User: A tryptophan on my target lies against both an arginine and a leucine of a 94-residue minibinder. The target is a VapC family toxin from a Leptospira type II toxin-antitoxin system.

Target sequence: MILIDTHIWIWWVSGSEQLKLSEKRELDKLLEPPCIVAVSLWELSLLFQLERISFKIPIFEWLELATNPSLVRILDCTPEIAKELIKLPKAMHRDPADRLILATAKANDLVLMTRDKNLDRLCKMNSLRIQNL

Starting binder: SRLELAFENLKRWILLIVLSEAMNPSPTPEAARRKMERELAEAMKDVMEQFNVTEEQVEQMAEEIIEEAFGKYPEIKELMEKVFKEAKKIVKAN

This is the structural model for those sequences.
Amino acid sequence: MILIDTHIWIWWVSGSEQLKLSEKRELDKLLEPPCIVAVSLWELSLLFQLERISFKIPIFEWLELATNPSLVRILDCTPEIAKELIKLPKAMHRDPADRLILATAKANDLVLMTRDKNLDRLCKMNSLRIQNL
Amino acid sequence: SRLELAFENLKRWILLIVLSEAMNPSPTPEAARRKMERELAEAMKDVMEQFNVTEEQVEQMAEEIIEEAFGKYPEIKELMEKVFKEAKKIVKAN
Repeated sequence: MILIDTHIWIWWVSGSEQLKLSEKRELDKLLEPPCIVAVSLWELSLLFQLERISFKIPIFEWLELATNPSLVRILDCTPEIAKELIKLPKAMHRDPADRLILATAKANDLVLMTRDKNLDRLCKMNSLRIQNL
Repeated sequence: SRLELAFENLKRWILLIVLSEAMNPSPTPEAARRKMERELAEAMKDVMEQFNVTEEQVEQMAEEIIEEAFGKYPEIKELMEKVFKEAKKIVKAN
């Protein structure tokens, strides 16, 4: 099962050219929906409020469609994820969203798909499986 | 089951067709509609082949999906019903 970060999720559902064709094909062909962490919803809301993202349909309609259970599975924060957050190295990346994404991948034994070089490096250093396409 | 997987796969394609157009719109409404018609026809054909389902079955799935996913959104539902009508013709012609 694959966990995708906030940027991969938005690029995928938007048809953005920033998503590589190989990444798009892989996501489109999954038998089970990829996962996102609940913090990705918070990040999406900030991007919208800061006017860094816009849609041709109302934001509430877009949000309901883009989080449909057939499209993505939303993972909540759990005590097991909190335990993994505590285990992360002290020198790790300060971005709270990136920390939560990594901890969620560890706690649920998920393969992380990301274009973030810091997440990619930290996954390799912590022996997490990563799908770098 | 095979039919459940086919339904969920087709639903994902249909959602992506709508979401992609919402964020990365075509130059004109006619170009958008024609693109969506071809994408839906392609998705229907791919599902038929991948899951070994009939044209009648995939058409019924598409009708159910459009109502289920877009029933709350009259403008999106009306657009997708028009798109589906034309996509059926494309699938039947090939």

How do they fit together?

Reply: That tryptophan is the target's W12. The binder's first helix runs past it, laying L15, L16, L19 and M23 across a largely hydrophobic surface that includes target V13, W62, L65 and L71. Binder F70 and Y73 also reach target L65. Every structure and binding effect here is a model's prediction, untested by experiment. Each mutant is compared with the baseline, the best design up to that point.

User: What does L15->I + L19->V + A22->E + R38->E do to the binder?

Reply: It comes out far behind in the prediction and is dropped. Binder I15 keeps the leucine's partners, but the shorter V19 loses target V13. E22 adds contact with target K56 and a hydrogen bond to the I57 backbone, while position 38 stays off the interface. A less well filled hydrophobic patch may contribute, though no mutation is isolated.

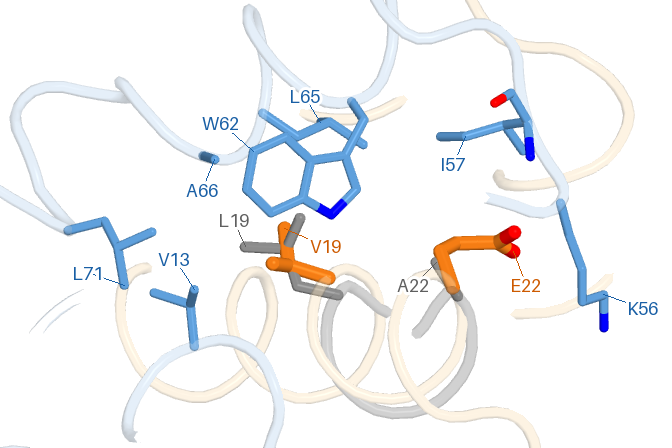
L19->V and A22->E near target V13, K56, I57, W62 and L65, with old side chains gray, new ones orange and target residues blue. Only one of the repeated predictions is pictured each time, with dashes for its possible hydrogen bonds; only those that persist from model to model count as bonds in the text.

User: What about W13->R?

Reply: This is predicted to be beneficial and becomes the baseline. The binder's tryptophan in the first helix only grazes target D28, whereas arginine lies against it and forms a salt bridge. A positive charge plausibly suits this acidic spot better than an aromatic ring. Binder Q50 also gains a hydrogen bond to the target's K29 backbone.

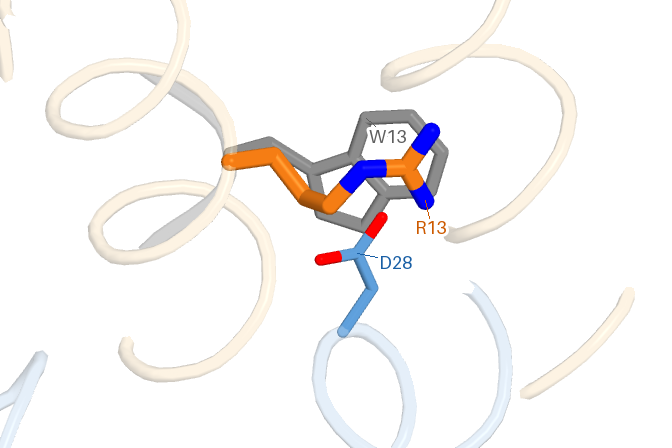
W13->R beside target D28.

User: And A22->G + V47->I + Q50->R + A69->V?

Reply: The prediction is neutral, so the baseline stays. Binder G22 loses contact with target I57 but keeps its backbone hydrogen bond to K56. R50 still bonds to the target's K29 backbone, I47 is off the interface, and V69 only brushes target L65. Binder R13 loses its salt bridge while D46 gains one with target K29, so the changes may offset each other.

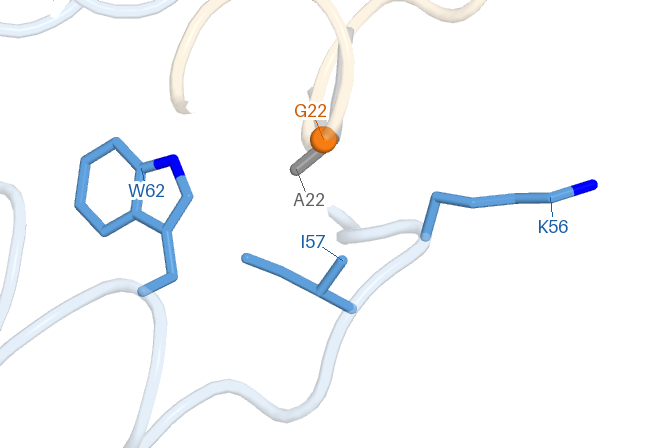
A22->G with target K56, I57 and W62.

User: How does K45->M fare?

Reply: It performs on a par in silico and is not kept. Neither side chain at this position in the binder's second helix makes lasting contact with the target.

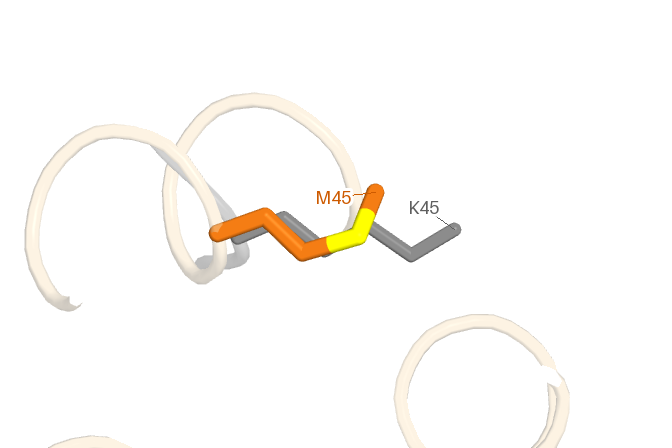
K45->M, with no target residue near enough to draw.

User: What happens with R12->P + R13->K + L15->M + A69->M?

Reply: The mutant underperforms badly in silico and is discarded. In the baseline, binder R12 rests against target W12 and L71 and hydrogen-bonds to the backbones of L27, D28, L30 and S70. Proline loses those bonds and tends to disrupt helices. Binder K13 touches target D28 without the salt bridge, M15 keeps the leucine's partners, and M69 makes only glancing contact. Losing R12 is a likely cause, though not an isolated one.

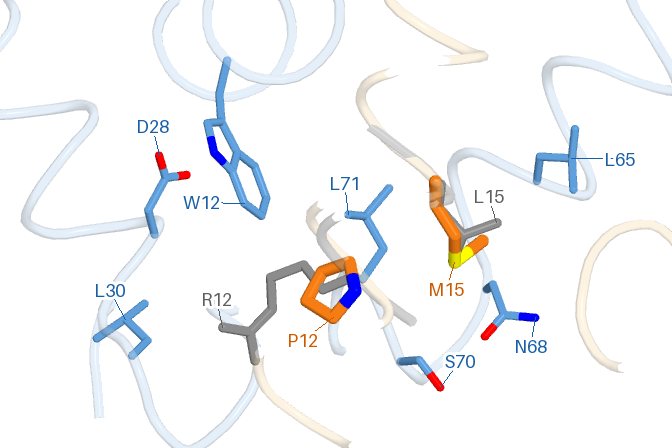
R12->P and L15->M near target W12, D28, L30, L65, S70 and L71.

User: How about E8->F + K11->P + N24->M + F70->M?

Reply: The set is predicted to be strongly deleterious, leaving the baseline unchanged. Binder F8 trades a hydrogen bond to target S70 for contact with P33. P11 hardly reaches S70 and may distort the first helix. Binder M70 largely lets go of target L65, and M24 only skims the area around target S14. Any of these could contribute.

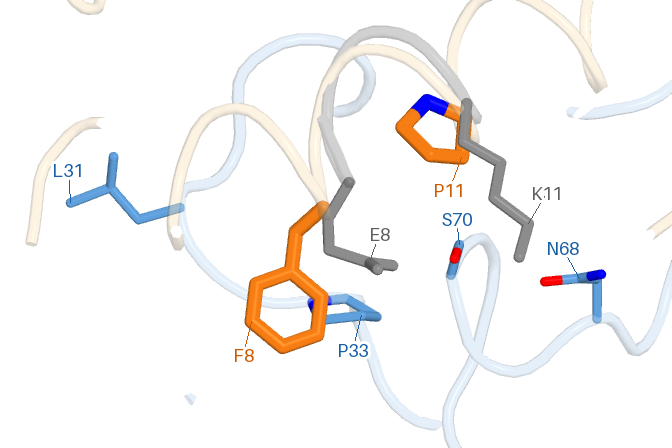
E8->F and K11->P near target L31, P33, N68 and S70.

User: And E8->A + R12->V + L19->R + E42->Q?

Reply: This falls far behind in the prediction and is set aside. Binder A8 and V12 lack side chains that can hydrogen-bond, and Q42 has no lasting target contact. R19 leaves the patch of target V13, W62, L65 and A66 for N68, probably because burying a charge there is costly. Polar and hydrophobic contacts go together, so the blame cannot be divided.

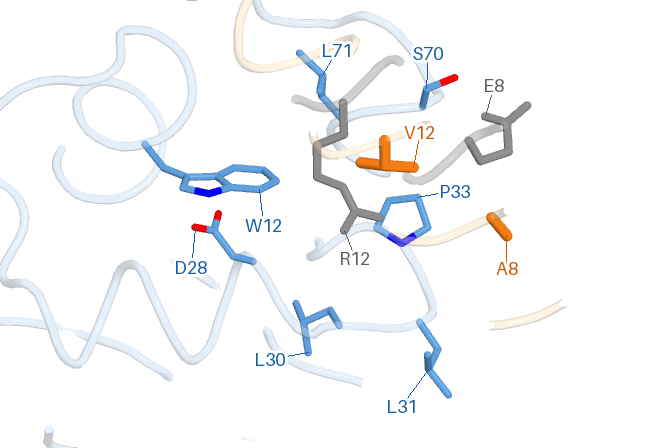
R12->V and E8->A near target W12, D28, L30, S70 and L71.

User: What does L16->M + L19->F + P25->K + K72->F give?

Reply: A large predicted loss, so it is not carried forward. Binder M16 retains target W12, V13 and L71, but F19 leaves V13, W62 and A66, lying instead against L65, N68 and L71. In the binder's loops, K25 loses proline's contact with target K56, and F72 loses the salt bridge to target E64.

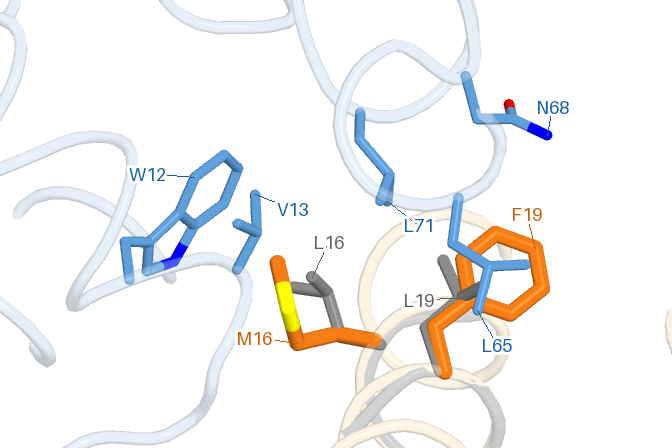
L19->F and L16->M near target W12, V13, L65, N68 and L71, with the old binder laid onto the new pose.

User: And L19->F alone?

Reply: It underperforms in silico, though less severely, and is dropped. The ring again leaves the leucine's spot for target L65, N68 and L71. Binder E8 and K11 lose target S70, and R12 loses its bond to the target's L27 backbone. Phenylalanine seems to fit poorly enough to shift the helix, so being hydrophobic is apparently not sufficient here.

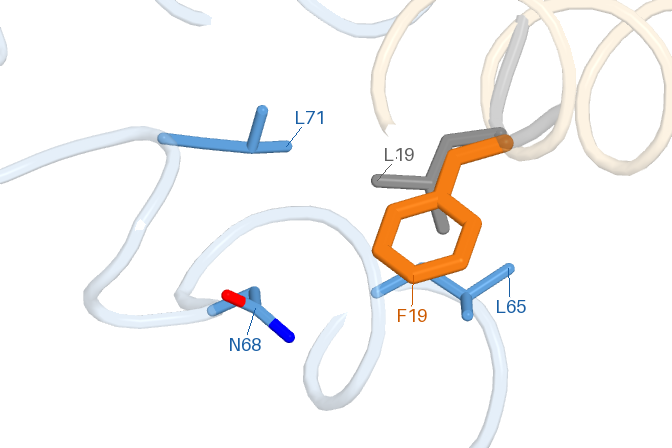
L19->F near target L65, N68 and L71, with the old binder laid onto the new pose.

User: What about I17->V + E39->Q + A69->V + K72->P?

Reply: This comes out ahead in the prediction, and all four mutations join W13->R in the baseline. The contacts do not explain why. Binder positions 17 and 39 stay off the interface, V69 merely brushes target L65 and N68, and P72 gives up the salt bridge to target E64. Proline might stiffen the binder's loop, but no single mutation can be credited.

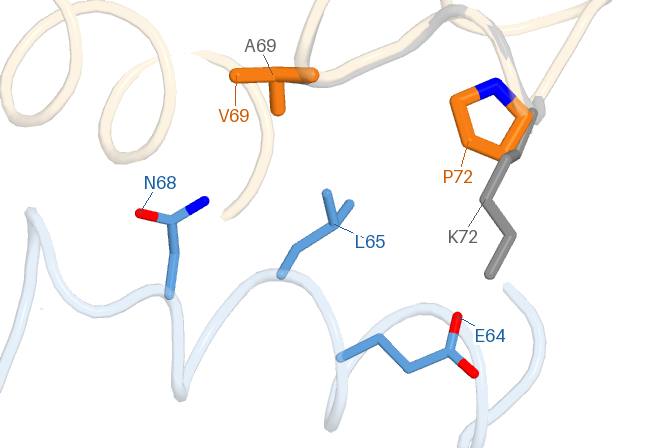
A69->V and K72->P near target E64, L65 and N68.

User: How does E8->Q do?

Reply: It is predicted to be neutral and is not adopted. Glutamine keeps the binder's hydrogen bond to target S70, suggesting that the negative charge is unnecessary.

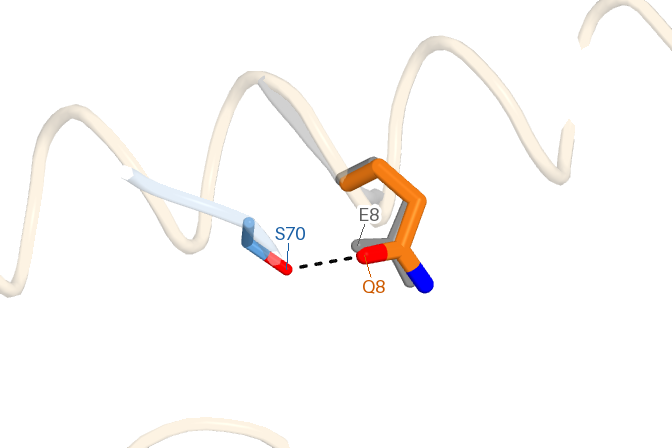
E8->Q beside target S70.

User: And A22->H?

Reply: The mutant underperforms in silico, so alanine stays. Histidine, at the end of the binder's first helix, keeps the backbone bond to target K56 and the contact with I57, and also leans against K56. No lost contact accounts for the result, but the space may be tight for a larger side chain.

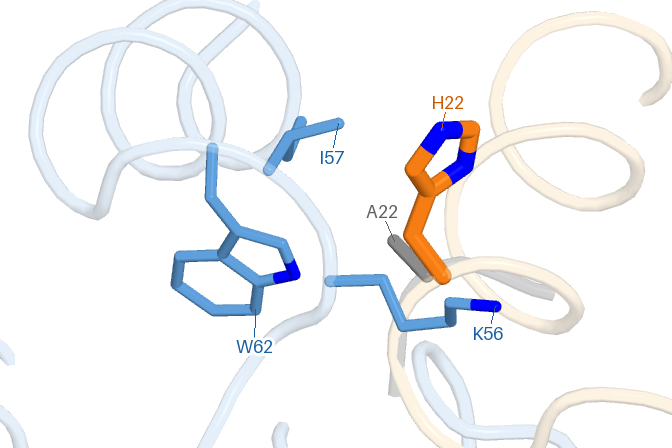
A22->H near target K56, I57 and W62.

User: What does L15->I do by itself?

Reply: The prediction is level, and leucine stays. Isoleucine meets the same target residues, L65 and N68, although binder S20 loses contact with target S14. This spot seems to accept either shape.

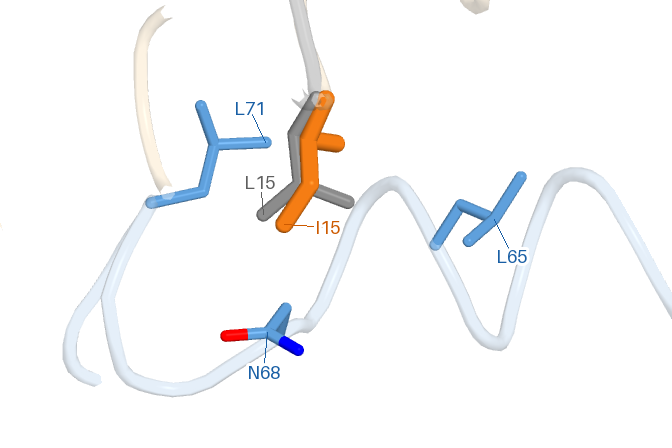
L15->I near target L65, N68 and L71.

User: And A22->E by itself?

Reply: It is predicted to be deleterious and is not kept. Glutamate adds contact with target K56 and a hydrogen bond to the I57 backbone, but no salt bridge, and binder S20 loses target S14. Since histidine also does worse, while glycine appears in a neutral mutant, size may matter more here than extra contacts.

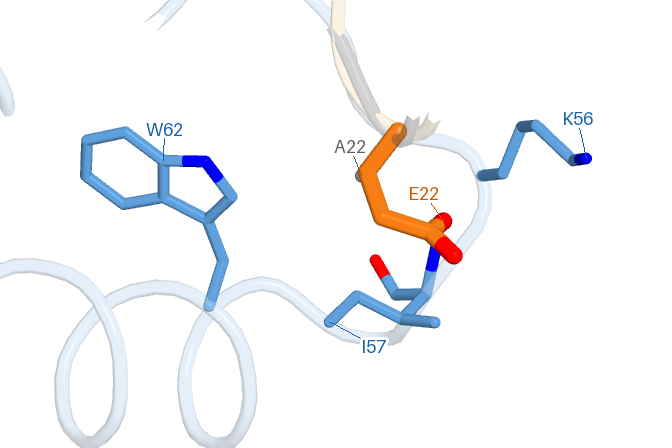
A22->E near target K56, I57 and W62.

User: What about N9->Y + P25->Q + Q50->W + Y73->N?

Reply: It lands far behind in the prediction and is discarded. Binder Y9 keeps a bond to the target's D28 backbone and also touches K29, but W50 loses the bond to K29's backbone and Q25 leaves target K56. N73 gives up tyrosine's contacts with target E64 and L65 and scarcely reaches E61. Binder R12 and R13 also lose polar bonds around target D28, so the damage may be spread out.

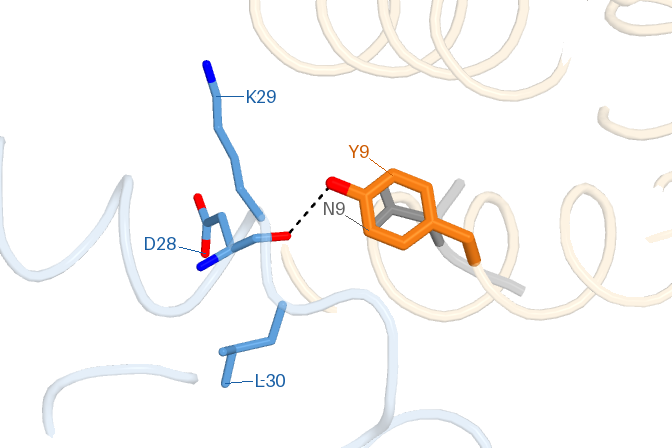
N9->Y near target D28, K29 and L30.

User: How does I90->L fare?

Reply: It is predicted to be neutral, and the baseline stands. This conservative swap in the binder's fourth helix has no lasting target contact before or after.

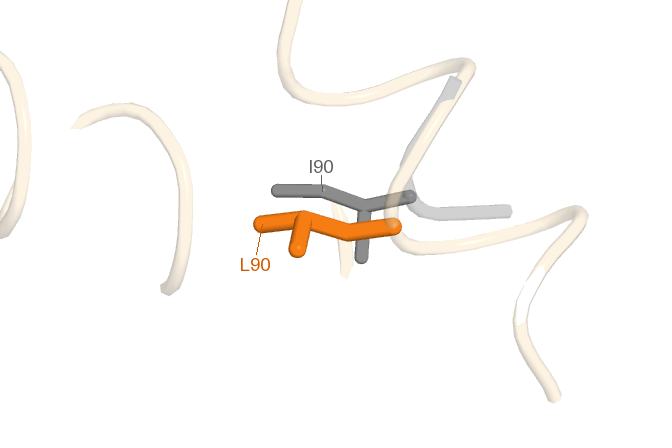
I90->L, with no target residue near enough to draw.

User: Which design is best overall?

Reply: The one carrying W13->R + I17->V + E39->Q + A69->V + K72->P. It comes out far ahead of the start in the prediction, with a confidently modelled interface.

Final binder: SRLELAFENLKRRILLVVLSEAMNPSPTPEAARRKMERQLAEAMKDVMEQFNVTEEQVEQMAEEIIEEVFGPYPEIKELMEKVFKEAKKIVKAN

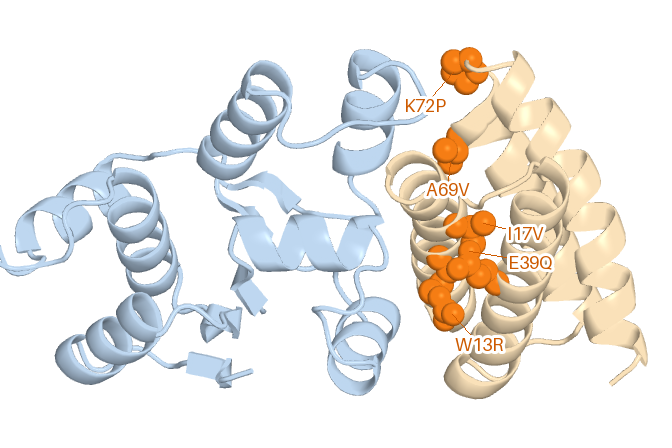
The whole final complex, with the target pale blue, the binder pale orange and side chains that differ from the start as orange spheres.

User: What does this target want from a binder?

Reply: The predictions favor a helix that lays aliphatic side chains across the target's hydrophobic surface, with arginines beside its D28 region. Binder L19 fits target V13, W62, L65 and A66, flanked by L16, M23 and either leucine or isoleucine at 15. Binder R12 bonds to the target backbone, and R13 pairs with target D28. Position 22 seems best kept small, and position 8 accepts glutamate or glutamine against target S70. Binder F70 and Y73 cover target L65, though neither is changed in isolation.

The predictions argue against phenylalanine at binder position 19 and histidine or glutamate at 22. With less certainty, because the evidence comes from combined mutations, they also disfavor valine or arginine at 19, replacing R12, and proline within the first helix.